Client: Which surface does the antibody fragment cover? The target is a Vibrio recombinase family protein, possibly just one domain of it.

Target sequence: MRYGYIVQDSDMGMQLRALDNAGYDQVFQGELSDVVSLLKSDDVLVVWRIDKLAATISGLEKALNDIHQAGASVELVFEKVNSSLGNESMLSQLIGIMKQVEKS

Starting heavy and light chains: VH: QVQLVQSGAEVKKPGASVKVSCKASGYTFTNFNINWVRQAPGQGLEWMGWINPDSGDTNYAQKVQGRVTMTADTSTSTAYMDLRSLRSDDTAVYYCARQITFYNNPNSAILSVWGQGTTVTVSS VL: DIVMTQTPLSLSVTPGQPASISCKSSQSLLDSLGVLLLYWYLQKPGQPPQLLIYEVSNRFSGVPDRFSGSGSGTDFTLKISRVEAEDVGIYYCMQTRNGPWTFGQGTKVEIK

Predicted structure:
């Protein structure tokens, strides 16, 4: 199942448009932890942009770990990234680089 | 951690009223409806209604319409259910439950987190 | 009101054996988006209800895969492939298609 995730903010129109283009079965607005509790193996969490998933690099790491522990993946529409099993190490490496840049 | 903690047991006489509280923690209280469900001794579950804590909007089961008032205090993250003109058949355990609703489907209602229940006994 | 009818009302099962619970609604639970608004809850002894399955067949997080749901229109089934001691309790189906939201009568599952 494909779950769209949106955050209530000034970007609501862009988030909904991105989800419409990517395709979804249901859309959830609210706390990320609540939508993660709905996820099963092979589900996809569809989010417009990485900053809607988490506000910090540490928060992003936690979010991805929680999603993958449920057996699900995340699709980032704007970044054109999918955290499926084939792409998991690439996303982890990108987070590592972002942490290095953040420390500079 | 998401948690709903309810007020303690109540013993009432017919004709009195009762107000049960449900204190929420671990999430943004105003983002989710709170439902009230009761269970008479040895009986099944009966939905009583919900409240939207942000707007104050309510939806009551017809059976209790006119006798129930559901409110929310956003400053304390607490929902309340006030049941008036109590009868012996109102004796039940009263549960609060947090609702998840999909943005694109307002009829979806996932009662994912429940309070521990509050026993209300109405006897003469 | 949509009446939800569960059968059987009581079920005694040998551990490791399958169990099946039927829920029938008096009206279609299909909404305008093609979603069937049917839910399953378990109430273990002395506990509040807990969510098992939402929208017919979706297991909630932490629910073992021995639980499965199916159905269409007005006919729904919860299956437990191998009943364990921790599965004892009362199972309720619930609809949110129309207000008032209604539960089935409950099915008590016990271990022989």
């Amino acid at each position: 199942m494909r779950y769209g995730y949106i955050v209530q903010d000034s970007d609501m129109g862009m988030q909904l448009r991105a989800l419409d283009n990517a395709g979804y079965d249901q859309v959830f607005q609210g706390e990320l932890s609540d939508v993660v509790s709905l996820l099963k193996s092979d589900d996809v969490l569809v989010v417009w942009r990485i900053d809607k998933l988490a506000a910090t690099i540490s928060g992003l790491e936690k979010a991805l770990n929680d999603i993958h522990q449920a057996g699900a993946s995340v699709e980032l529409v704007f970044e054109k990234v999918n955290s499926s099993l084939g792409n998991e190490s690439m996303l982890s490496q990108l987070i590592g680089i972002m942490k290095q840049v953040e420390k500079s | 951690q998401v948690q709903l903690v309810q007020s303690g047991a109540e013993v009432k006489k017919p004709g009195a009223s009762v107000k049960v509280s449900c204190k929420a923690s671990g999430y943004t209280f105003t983002n989710f409806n709170i439902n009230w469900v009761r269970q008479a001794p040895g009986q099944g579950l009966e939905w009583m209604g919900w409240i939207n804590p942000d707007s104050g909007d309510t939806n009551y089961a017809q059976k209790v319409q006119g006798r129930v008032t559901m409110t929310a205090d956003t400053s304390t993250s607490t929902a309340y259910m006030d049941l008036r003109s109590l009868r012996s058949d109102d004796t039940a355990v009263y549960y609060c439950a947090r609702q998840i609703t999909f943005y694109n489907n307002p009829n979806s209602a996932i009662l994912s987190v429940w309070g521990q229940g509050t026993t209300v006994t109405v006897s003469s | 009101d949509i009446v939800m009818t569960q059968t059987p009302l009581s079920l005694s099962v040998t551990p490791g054996q399958p169990a099946s619970i039927s829920c029938k609604s008096s009206q279609s639970l299909l909404d305008s988006l093609g979603v069937l608004l049917l839910y399953w809850y378990l109430q273990k002894p002395g506990q509040p209800p807990q969510l098992l399955i939402y929208e017919v067949s979706n297991r909630f997080s932490g629910v073992p895969d021995r639980f499965s749901g199916s159905g269409s229109g007005t006919d729904f089934t919860l299956k437990i492939s191998r009943v364990e001691a921790e599965d004892v309790g009362i199972y309720y189906c619930m609809q949110t298609r129309n207000g008032p939201w209604t539960f089935g009568q409950g099915t008590k599952v016990e271990i022989k």

Consultant: It covers the target's strand from Gln26 to Phe28, the following loop through Glu31, and neighboring helical residues, including Met12, Leu16, Asp34 and Leu38. Heavy CDR-H3 lies along the strand, CDR-H1 meets the loop, and light CDR-L2 sits by Ser37 and Leu38. Numbering is sequential along each chain. All structures and binding effects here come from computation rather than experiment.

Client: What does heavy Asn31Lys do in the first trial?

Consultant: It is predicted to bind worse than the starting design. Asn31, in CDR-H1, only grazes target Glu31. Lysine might seem a natural partner for that acid, but the variant has no reliable pose, so the cause is unclear.

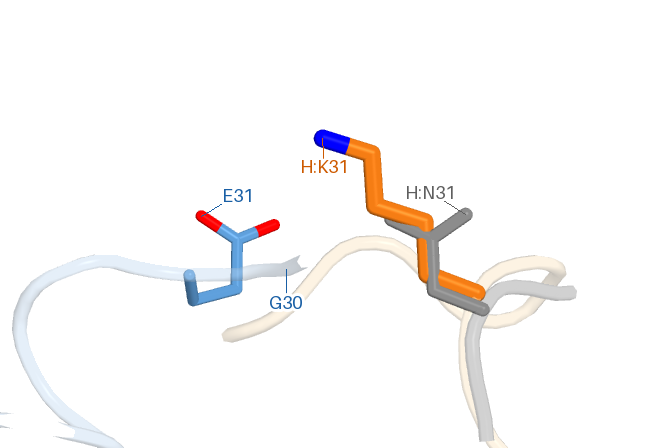
Heavy Asn31Lys is shown near target Gly30 and Glu31, with the old side chain gray, the new one orange and target residues blue. Throughout, dashed lines are the polar contacts of just the one model drawn; the discussion ignores those that don't recur across predictions.

Client: And heavy Ile100Gly, in CDR-H3?

Consultant: Expect a much weaker binder. Ile100 rests against target Phe28 and Asp34, and with glycine the model finds no convincing placement. Removing the side chain probably leaves a gap and loosens the loop.

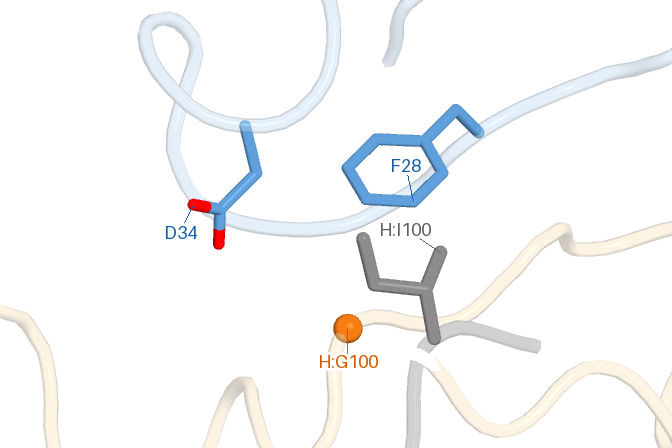
Heavy Ile100Gly is shown with target Phe28 and Asp34.

Client: What about heavy Asn104Phe, further along that loop?

Consultant: The modelled interface deteriorates sharply. Asn104 lies against target Gln26 and Val27 and hydrogen bonds to the Val27 backbone. Phenylalanine is bulkier and cannot supply that bond, which may explain why no dependable pose emerges.

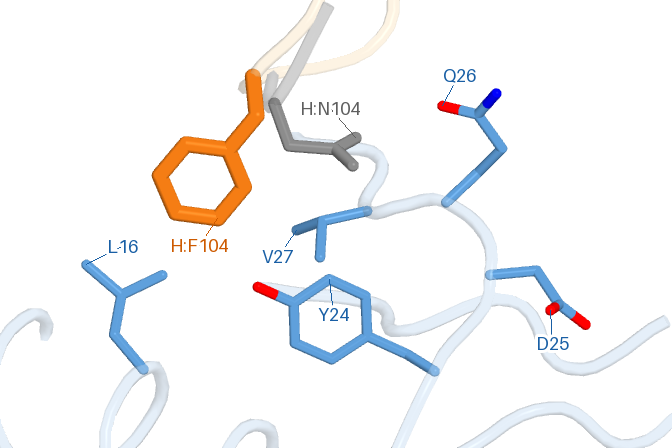
Heavy Asn104Phe is shown with target Leu16 and the stretch from Tyr24 to Val27.

Client: Suppose heavy Tyr103Met, Asn105His and Ile110Tyr come together, all in CDR-H3?

Consultant: That combination is predicted to be damaging. Tyr103 nestles among target Ile6, Met12, Leu16, Val27 and Gln29, and its backbone hydrogen bonds to that of Val27. Asn105 only brushes target Gln26, as Ile110 does Leu38. Losing the ring is a plausible cause, but the variant's placement is uncertain and no mutation is isolated.

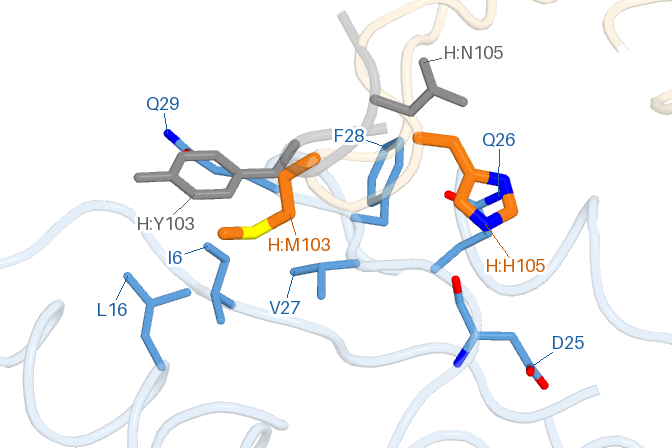
Heavy Tyr103Met and Asn105His are laid onto the earlier design's pose, near target Ile6, Leu16 and Asp25 through Gln29.

Client: How about heavy Tyr103Phe and Asn104Thr with light Ser61Thr?

Consultant: This variant is expected to be a weaker binder. Heavy 103 keeps its ring but loses the hydroxyl, while heavy 104 loses the amide that reaches target Val27. Light Ser61, in CDR-L2, touches target Ser37 and shares a backbone hydrogen bond with it; threonine adds a methyl there. Each change looks modest, but without a trustworthy pose the blame cannot be divided.

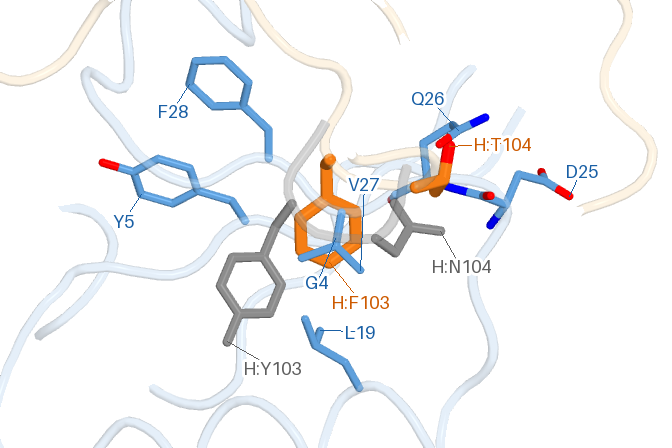
Heavy Tyr103Phe and Asn104Thr are laid onto the earlier design's pose, near target Asp25 through Phe28.

Client: What happens with heavy Phe102Asn?

Consultant: It is predicted to bind far worse. This CDR-H3 ring sits against target Tyr3, Gln26, Val27, Phe28 and Leu38, a largely hydrophobic patch. A small polar amide probably cannot cover it, and the variant finds no settled position.

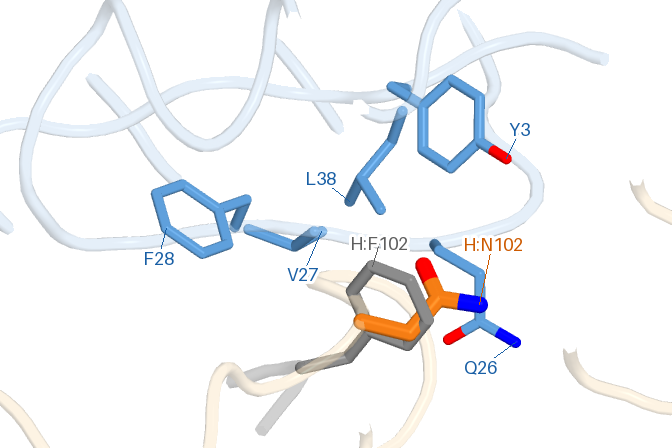
Heavy Phe102Asn is laid onto the earlier design's pose, among target Tyr3, Gln26, Val27, Phe28 and Leu38.

Client: And heavy Phe102Tyr?

Consultant: That too is predicted to be severely damaging, with no reliable pose. The only addition is a hydroxyl, so the patch around target Phe28 and Leu38 may lack room or a partner for it. Both substitutions suggest a preference for a closely fitting, nonpolar side chain.

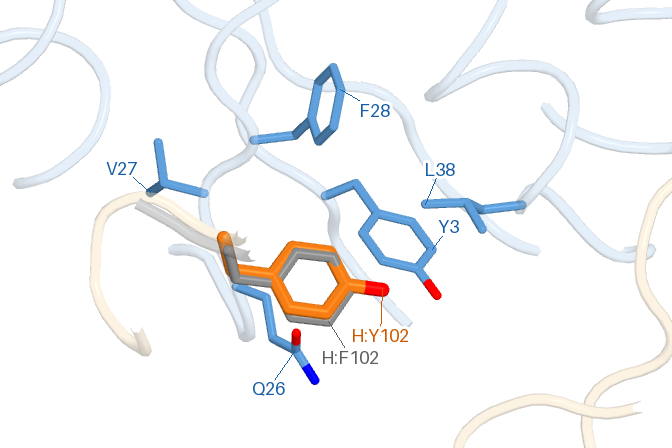
Heavy Phe102Tyr is shown with target Tyr3, Gln26, Val27, Phe28 and Leu38.

Client: What if heavy Phe102Tyr comes with heavy Asn104Asp and light Val56Leu?

Consultant: The modelled interface again deteriorates greatly, and the placement is unresolved. Aspartate lacks the hydrogen bond donor that Asn104 can offer the target backbone, while light Val56, in CDR-L2, has no steady target contact to lose. Phe102Tyr alone already causes a large predicted loss, so this says little about the other mutations.

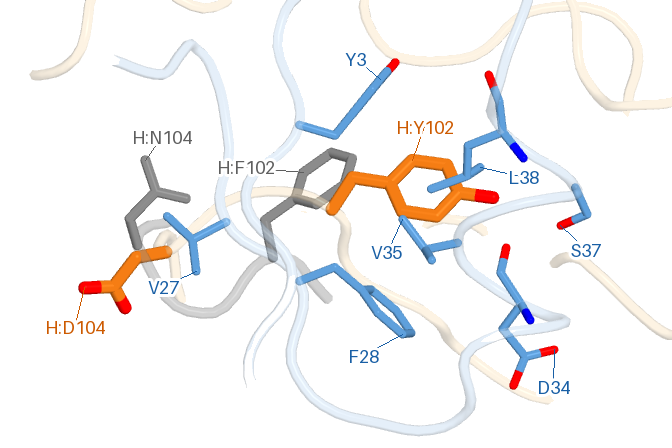
Heavy Phe102Tyr and Asn104Asp are laid onto the earlier design's pose, near target Tyr3, Val27, Phe28, Asp34 and Leu38.

Client: How does heavy Ile110Phe fare?

Consultant: It is predicted to be advantageous and becomes the running best. Where isoleucine scarcely reaches target Leu38, phenylalanine settles against it, probably because the larger hydrophobic side chain spans the gap. Heavy Asn104 also gains a hydrogen bond to target Gln26, although light Phe60 loses contact with target Ser37. The earlier tyrosine at heavy 110 came with other mutations, so it offers no clean comparison.

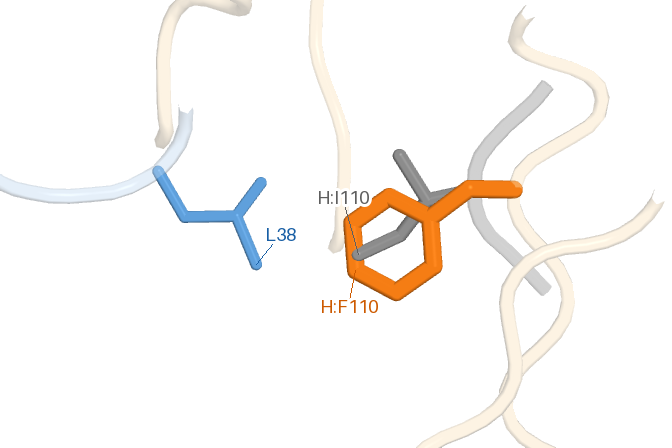
Heavy Ile110Phe is shown with target Leu38.

Client: On that background, what does heavy Tyr27Ile do?

Consultant: It is expected to be a weaker binder than the running best. This CDR-H1 tyrosine has no consistent target contact, and isoleucine merely skims target Glu31. The contacts do not explain the loss; perhaps the ring supports the loop's shape.

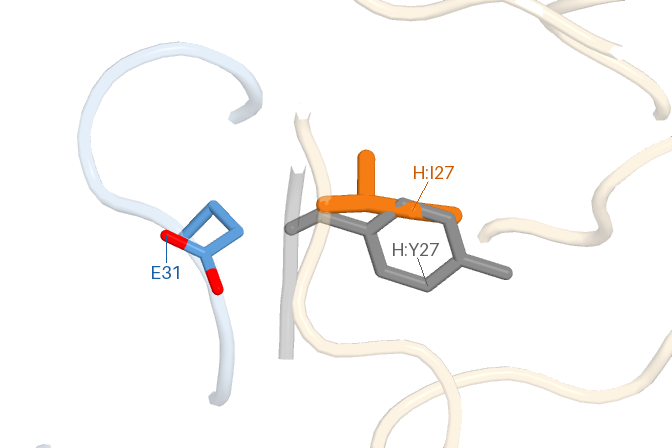
Heavy Tyr27Ile is shown with target Glu31.

Client: And heavy Asn31Tyr?

Consultant: The modelled interface improves, and this mutation joins Phe110 in the running best. Asparagine makes only glancing contact with target Gly30 and Glu31, whereas tyrosine lies against both. Glycine leaves the backbone exposed, which may suit a flat ring. Given the lysine result, shape seems more useful here than opposite charge.

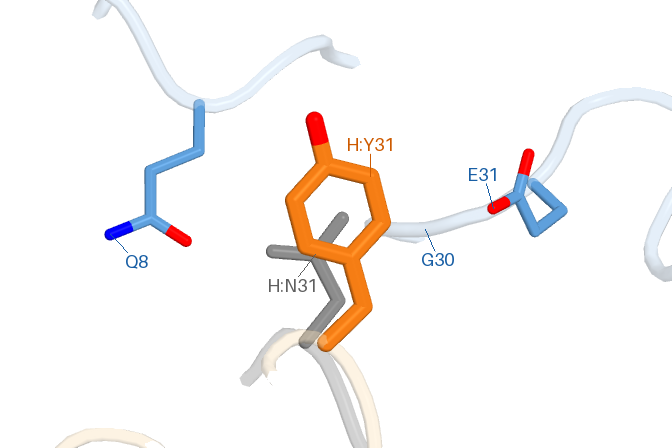
Heavy Asn31Tyr is shown with target Gln8, Gly30 and Glu31.

Client: What about heavy Tyr103Trp?

Consultant: It is predicted to bind much worse. Tryptophan retains the backbone bond to target Val27 and the contacts with Ile6, Val27 and Gln29, but loses Met12 and Leu16. Heavy Tyr31 also loses its contact with target Glu31, and heavy Asn104 its contact with target Tyr24. The larger ring probably sits differently and disturbs the surrounding fit.

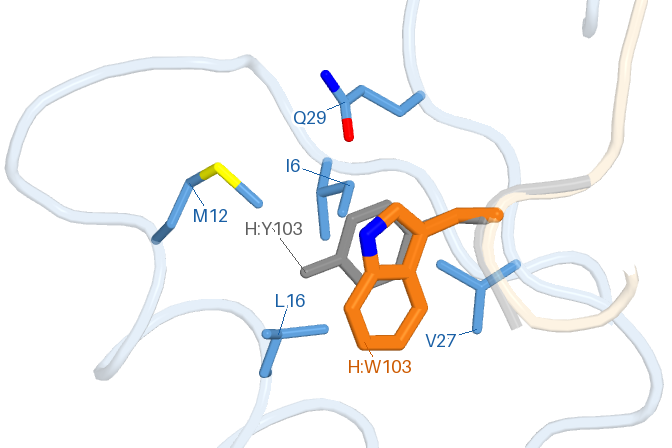
Heavy Tyr103Trp is shown with target Ile6, Met12, Leu16, Val27 and Gln29.

Client: And heavy Ile100Ser?

Consultant: This is expected to be a far weaker binder, with no convincing pose. Like glycine, serine removes the bulk that meets target Phe28 and Asp34. Together they suggest that this position needs a substantial hydrophobic side chain.

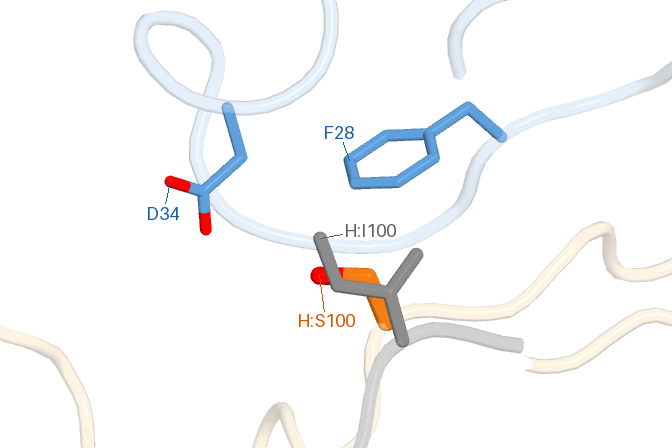
Heavy Ile100Ser is shown with target Phe28 and Asp34.

Client: What comes of heavy Phe32His with light Val56Gly and Arg97Ser?

Consultant: The trio is predicted to bind better, and all of it enters the running best. In CDR-H1, Phe32 rests against target Phe28, Gly30 and Glu31; histidine trades those contacts for a hydrogen bond to target Asp34. Heavy Tyr27 loses a contact it has by now formed with target Glu31. Neither light position, 56 in CDR-L2 or 97 in CDR-L3, steadily touches the target before or after. A polar ring beside an acid is a plausible reason for the gain, but the light mutations may contribute indirectly.

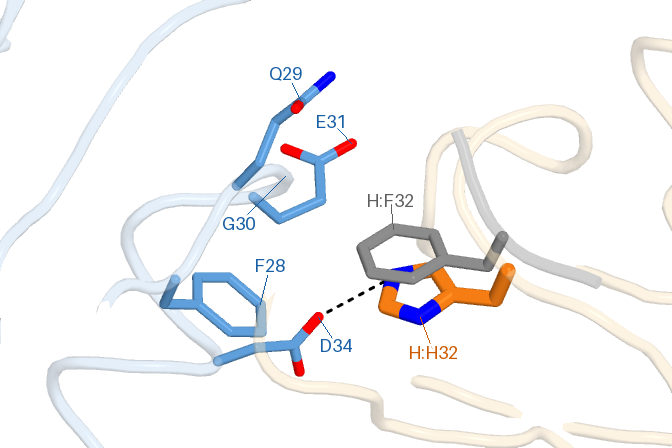
Heavy Phe32His is shown with target Phe28 through Glu31 and Asp34.

Client: What does heavy Gln99Glu do?

Consultant: It is predicted to be tolerated, with essentially no change, so the running best keeps glutamine. Neither side chain at this CDR-H3 position makes steady target contact, which may be why the added charge matters little.

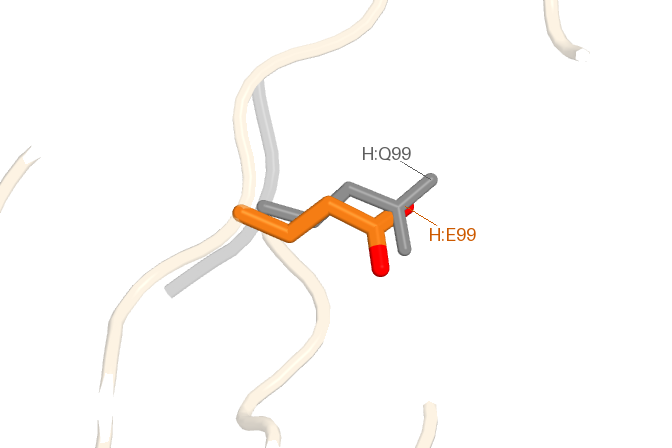
Heavy Gln99Glu is shown with no target residue close enough to be drawn.

Client: Which design comes out best overall?

Consultant: The one carrying heavy Asn31Tyr, Phe32His and Ile110Phe with light Val56Gly and Arg97Ser. It is predicted to bind far better than the start, although confidence in its interface is only moderate.

Final heavy and light chains: VH: QVQLVQSGAEVKKPGASVKVSCKASGYTFTYHNINWVRQAPGQGLEWMGWINPDSGDTNYAQKVQGRVTMTADTSTSTAYMDLRSLRSDDTAVYYCARQITFYNNPNSAFLSVWGQGTTVTVSS VL: DIVMTQTPLSLSVTPGQPASISCKSSQSLLDSLGVLLLYWYLQKPGQPPQLLIYEGSNRFSGVPDRFSGSGSGTDFTLKISRVEAEDVGIYYCMQTSNGPWTFGQGTKVEIK

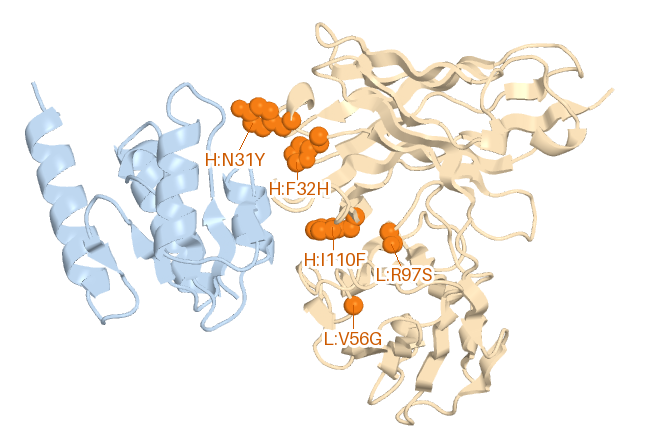
The final complex is shown with the target pale blue, the binder pale orange and side chains that differ from the start as orange spheres.

Client: So what does this target want from a binder?

Consultant: The predictions favor a closely fitted heavy CDR-H3: hydrophobic Ile100, Phe102 against target Tyr3, Phe28 and Leu38, Tyr103 reaching target Met12 and Leu16, and Asn104 hydrogen bonding to target Gln26 and the Val27 backbone. Around that core, they favor rings where contact is otherwise slight, with heavy Phe110 on target Leu38 and heavy Tyr31 over target Gly30 and Glu31.

Target Asp34 takes polar partners: a salt bridge from heavy Arg98 and a hydrogen bond from heavy His32, whose individual benefit remains uncertain. Heavy Thr28 hydrogen bonds to target Glu31, light Tyr54 to target Tyr3 and light Glu55 to target Gln26, though no trial varies those positions.

On the heavy chain, the predictions argue against shrinking Ile100, adding polarity at 102, enlarging Tyr103, replacing the Asn104 amide with a bulky ring, and placing isoleucine at 27 or lysine at 31.